A minibinder for Pseudoalteromonas RNA polymerase subunit sigma-24

The binder covers a mostly helical surface of Pseudoalteromonas RNA polymerase subunit sigma-24, where tyrosines, leucines and a methionine lie among charged side chains. It has 86 residues and meets the target through its third and fourth helices. All structures and binding outcomes here are computed predictions rather than measurements.

Target sequence: MKQSYTALLVLAAQSGDKQAFNQLCELHYQASYRFAYKLCQSPQDAGDITQEVWSKVAKDIRSLLEPGAFKAWLFRAIYRRFIDVIRRQYKEQGIAEAPLVAAQPISLEQSLDMLSLIARLPWGERHTVYLFYLEELAISDIAVVLDIPQGTVKSRLHKARKRLSQWAQQ

Starting binder: MEETLREYSKLKTKEERNAFLKKYVRDILDASGAGDSDEAIFDAYMRAIRVFVHAAFDYAGNPELYNTAKLVIKDLSDLKFAFLRR

Each mutant is made from the best design so far and compared with it. Residues belong to the binder unless identified as the target's.

1. Q: In helix 3, M46 rests against target Y133 and V53 against target M114. Does M46L+V53D reduce binding? A: No, predicted binding increases greatly, and both replacements are carried forward. In a shifted pose, L46 touches target M114 and Y133, while D53 touches target L115 and forms a salt bridge with target K38. I49 and I73 also reach target L115. Charge pairing and rearranged hydrophobic packing may both help, but their effects cannot be separated.

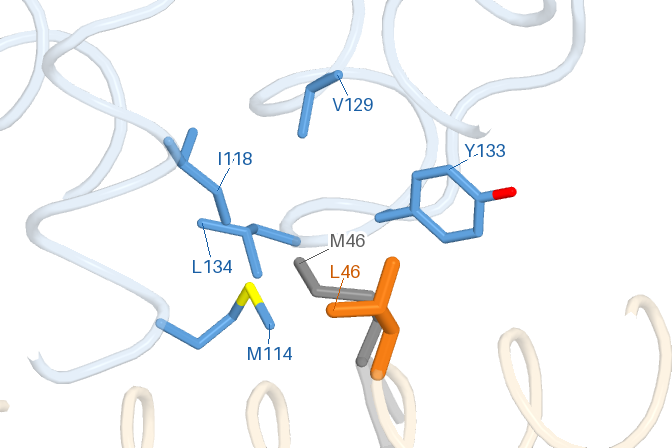
M46L, with the old side chain gray, the new one orange, and target residues including M114 and Y133 blue. Throughout, dashed lines are the polar contacts of just the one model drawn; the text goes by what most predictions agree on, which may be fewer bonds.

2. Q: F57 in helix 3 lies against target Y33, R34 and Y37, its backbone hydrogen-bonded to target Q30. F81 in helix 4 touches target A168 and Q169. What does F57N+F81Y do to the strength of the complex? A: It greatly weakens the modelled complex. Y81 keeps the same partners, but N57 retains only target R34, suggesting that lost aromatic packing is costly.

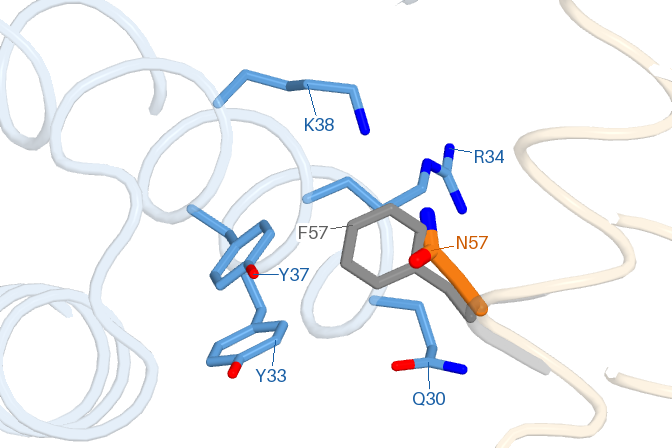
F57N with target Q30, Y33, R34 and Y37.

3. Q: R50 in helix 3 touches target L134 and forms a salt bridge with target E136. I73 in helix 4 meets target D113 and L115. What is the expected binding outcome of R50Y+I73W? A: Likely much impaired. W73 keeps its partners, and Y50 lies against target L115, I118, V129, Y133 and L134. This broader packing apparently cannot offset losing the salt bridge, H54's hydrogen bond to the target backbone and F57's contact with target Y37.

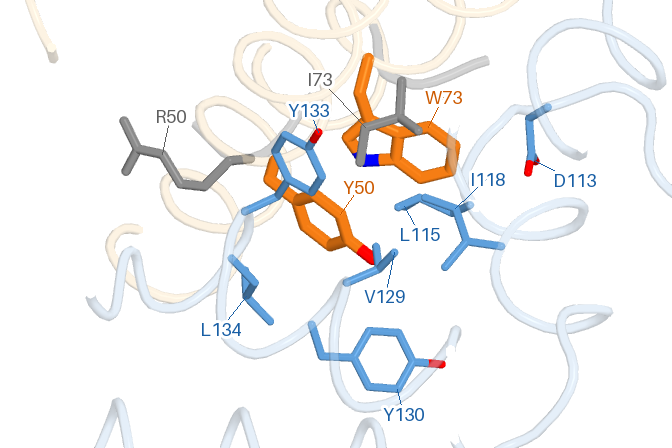
R50Y+I73W with target D113, L115, I118, Y133 and L134.

4. Q: F57 covers target Y33, R34 and Y37. S77 in helix 4 touches target D113 and hydrogen-bonds to the backbone of target M114. Is F57L+S77V enhancing, neutral or detrimental for affinity? A: Strongly detrimental in the prediction. No reliable pose emerges, so any reason is tentative: leucine lacks the flat ring, and valine lacks serine's hydroxyl.

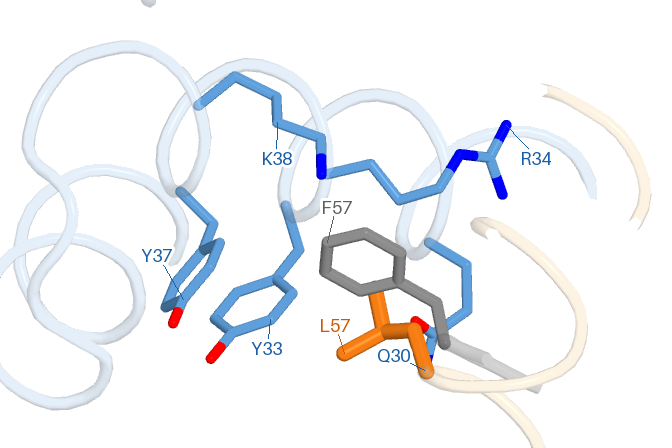
F57L with target Y33, R34 and Y37.

5. Q: I49 in helix 3 sits against target M114 and L115, and D53 pairs with target K38. Does binding survive I49R+D53T intact? A: No, predicted binding weakens sharply. The binder cannot be placed with confidence. Plausibly, arginine brings charge into a hydrophobic contact while threonine removes a useful charge nearby.

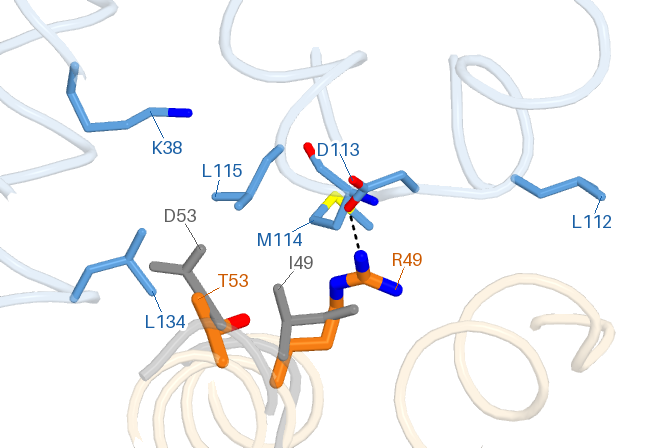
I49R+D53T with target K38, M114 and L115.

6. Q: D53 contacts target K38 and L115, and S77 bonds to the backbone of target M114. Does D53W+S77K reduce binding? A: Yes, computed binding falls steeply. The pose shifts: W53 touches target Y37 and hydrogen-bonds to target Y130, while K77 meets target L115. These contacts seem poor substitutes for the salt bridge and backbone bond.

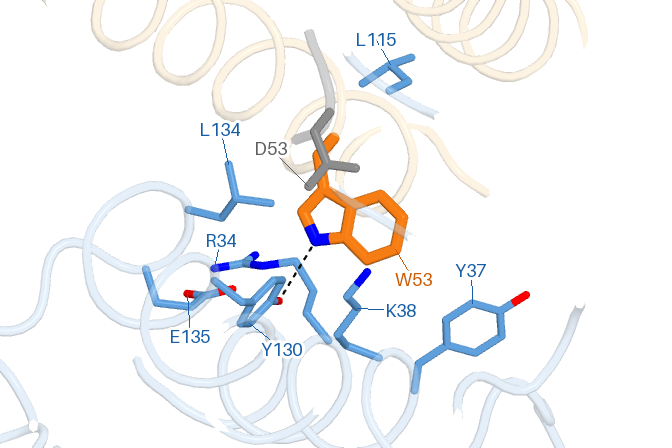
D53W with target Y37, K38, L115 and Y130.

7. Q: R50 pairs with target E136, while K74 in helix 4 grazes target S111 and D113. What does R50P+K74R do to the strength of the complex? A: It is predicted to weaken it. R74 stays peripheral, and P50 touches target Y133 and L134 without a salt bridge. D53 now lies near the like-charged target E135. Poorer electrostatics may be responsible, along with proline's tendency to disturb helices.

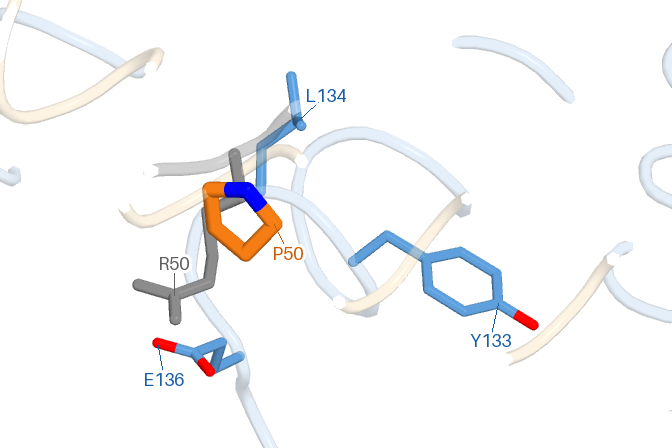
R50P with target Y133, L134 and E136.

8. Q: Neither R47 in helix 3 nor L84 in helix 4 contacts the target consistently. What is the expected binding outcome of R47S+L84A? A: Likely improved, and both replacements are carried forward. S47 still has no steady partner, A84 brushes target Q169, and F42 regains a starting contact with target Y133. These small changes do not clearly explain the gain.

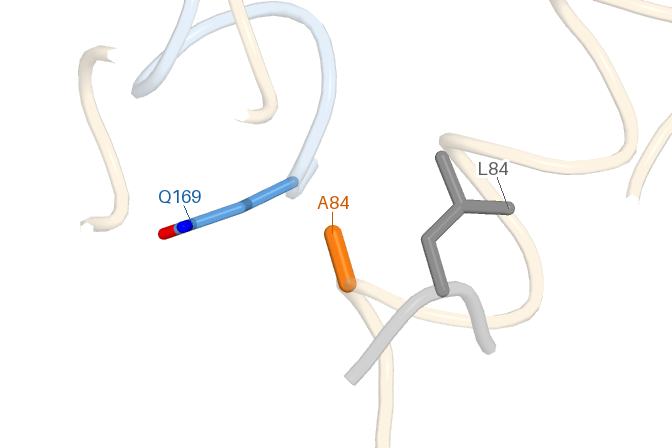
L84A near target Q169, with the old binder laid onto the new pose.

9. Q: E39 in helix 3 skims target R161, and R50 contacts target L134 and E136. How does E39Y+R50N rate for affinity: enhancing, neutral or detrimental? A: Highly detrimental, as modelled. There is no dependable pose to inspect, but short, neutral asparagine cannot reproduce arginine's salt bridge, which may contribute.

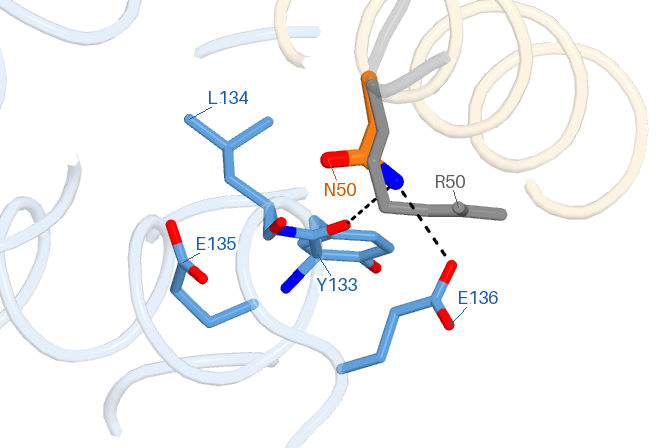
R50N with target L134, E135 and E136.

10. Q: F42 in helix 3 nestles against target Y133, R161 and L164, and F57 against target Y33, R34 and Y37. Does binding survive F42Y+F57S intact? A: No, it is predicted to weaken greatly, and the placement becomes uncertain. Serine presumably gives up the ring's packing, though tyrosine's added hydroxyl could also be unwelcome.

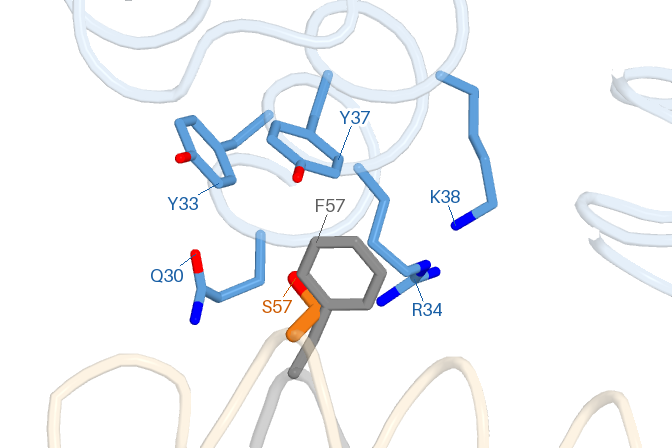
F57S with target Y33, R34 and Y37.

11. Q: F57 contacts target Q30, Y33, R34 and Y37, and K74 now hydrogen-bonds to the backbone of target L112. Does F57V+K74V reduce binding? A: Yes, predicted binding drops a long way. V57 keeps only target Y33 and R34, and V74 merely grazes target D113. Reduced coverage of the target helix and the missing backbone bond are both plausible causes.

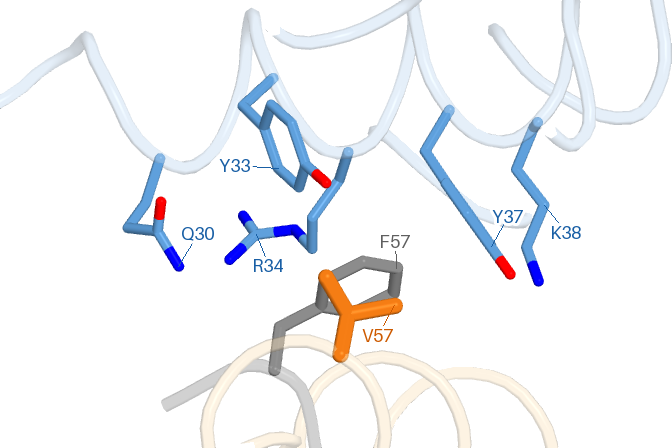
F57V with target Q30, Y33, R34 and Y37.

12. Q: R50 contacts target L134 and E136, while R85 in helix 4 has no regular partner. What does R50L+R85V do to the strength of the complex? A: It weakens the computed complex. L50 meets target I118 and Y133, V85's backbone bonds to target S165 and Q169, and D58 pairs with target R34. These gains apparently fall short of replacing R50's salt bridge and H54's bond to the target backbone, both lost.

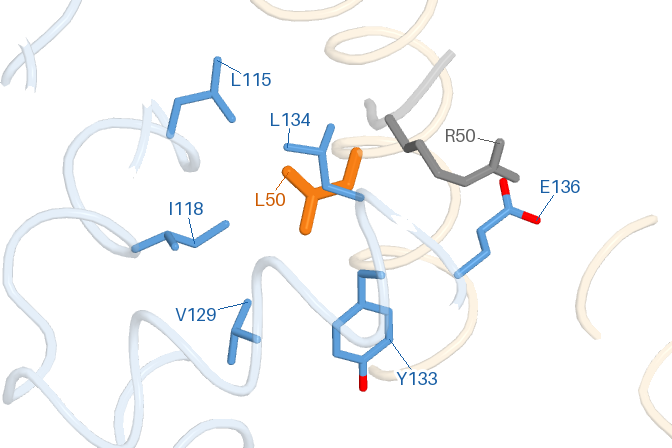
R50L with target I118, Y133 and E136.

13. Q: E39 only just reaches target R161, and R85 makes no lasting contact. What is the expected binding outcome of E39Q+R85H? A: Likely comparable, and the mutant is not kept. Q39 settles against target R161, while H85 remains unengaged. Both positions seem peripheral enough to tolerate these changes.

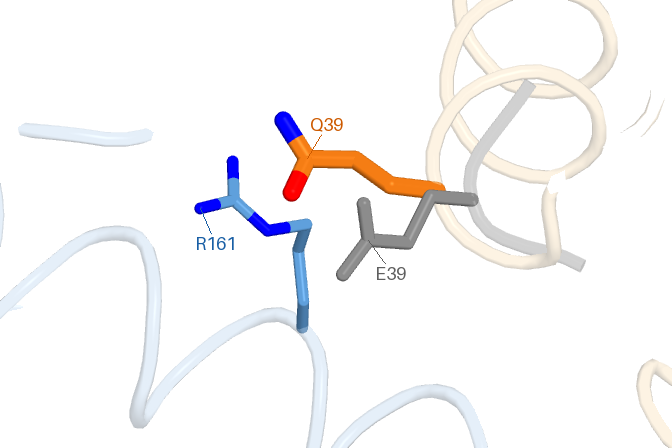
E39Q with target R161.

14. Q: R50 pairs with target E136, and F81 rests on target A168. Is R50M+F81K enhancing, neutral or detrimental? A: Severely detrimental to predicted affinity, with no trustworthy pose. Methionine removes a paired charge and lysine adds a charge at a nonpolar contact, so either could be responsible.

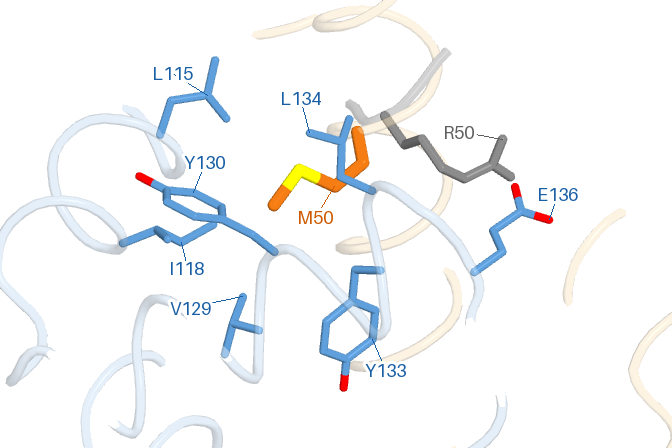
R50M with target Y133, L134 and E136.

15. Q: In helix 3, E39 lightly touches target R161 and D58 brushes target Q30. Does binding survive E39H+D58T intact? A: Yes, predicted binding is about the same, and the best design so far stands. H39 hydrogen-bonds to target R161 and T58 to target Q30. Such bonds at the rim may do little more than replace bonds to water.

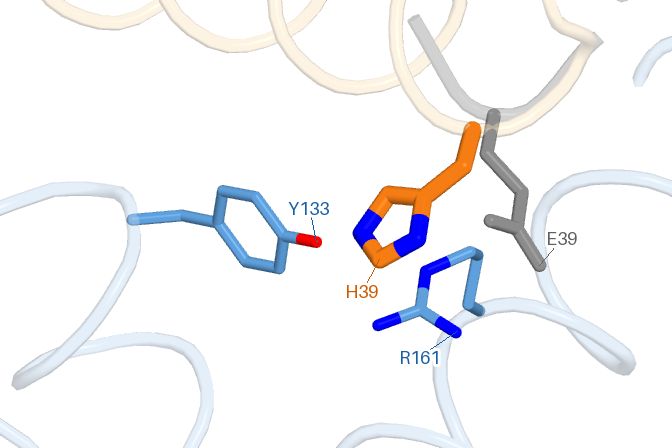
E39H with target Y133 and R161.

16. Q: R50 and D53 form salt bridges with target E136 and K38, respectively. Does R50M+D53L reduce binding? A: Yes, modelled binding is greatly reduced. No convincing pose results, plausibly because nonpolar side chains can sustain neither bridge.

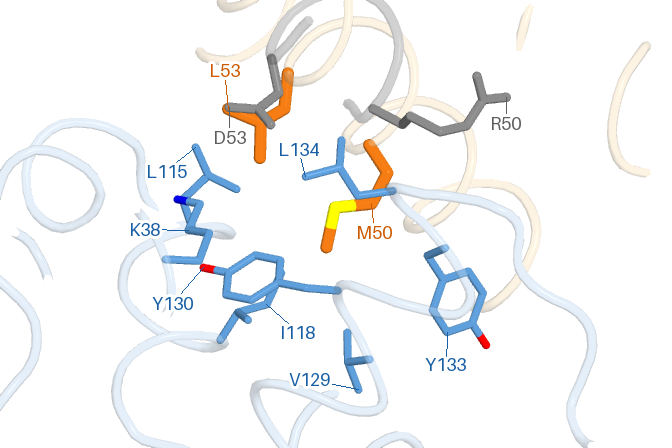
R50M+D53L with target K38, L115, Y133 and L134.

The best design overall is mutant 8, which carries M46L+R47S+V53D+L84A and is predicted to bind far better than the start.

Final binder: MEETLREYSKLKTKEERNAFLKKYVRDILDASGAGDSDEAIFDAYLSAIRVFDHAAFDYAGNPELYNTAKLVIKDLSDLKFAFARR

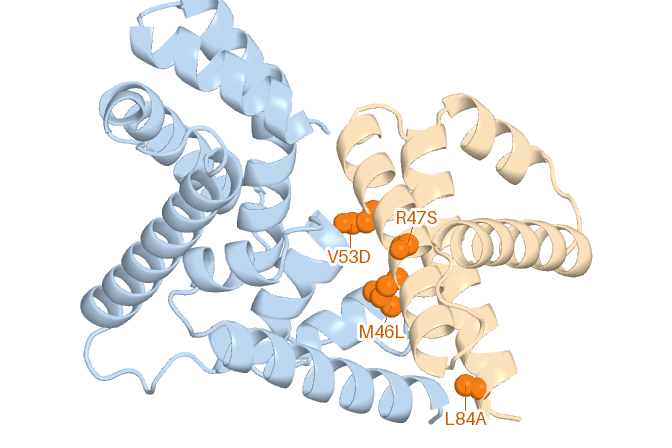
The final complex, with the target pale blue, the binder pale orange, and side chains that differ from the start as orange spheres.

The predictions favor a hydrophobic center flanked by complementary charges, although paired replacements leave each position's role an inference. In helix 3, nonpolar F42, L46 and I49 cover target M114, L115, Y133 and L164, while aromatic F57 spans target Y33, R34 and Y37. Positive R50 faces target E136, negative D53 faces target K38, and D43 and H54 add hydrogen bonds. In helix 4, I73 and F81 supply nonpolar packing, and K74 and S77 bond to the target backbone.

Positions 39, 58 and 85 appear tolerant, and small side chains suit 47 and 84. The predictions disfavor removing the ring at 57 or trading the charges at 50 and 53 for neutral side chains, even when new contacts appear in exchange.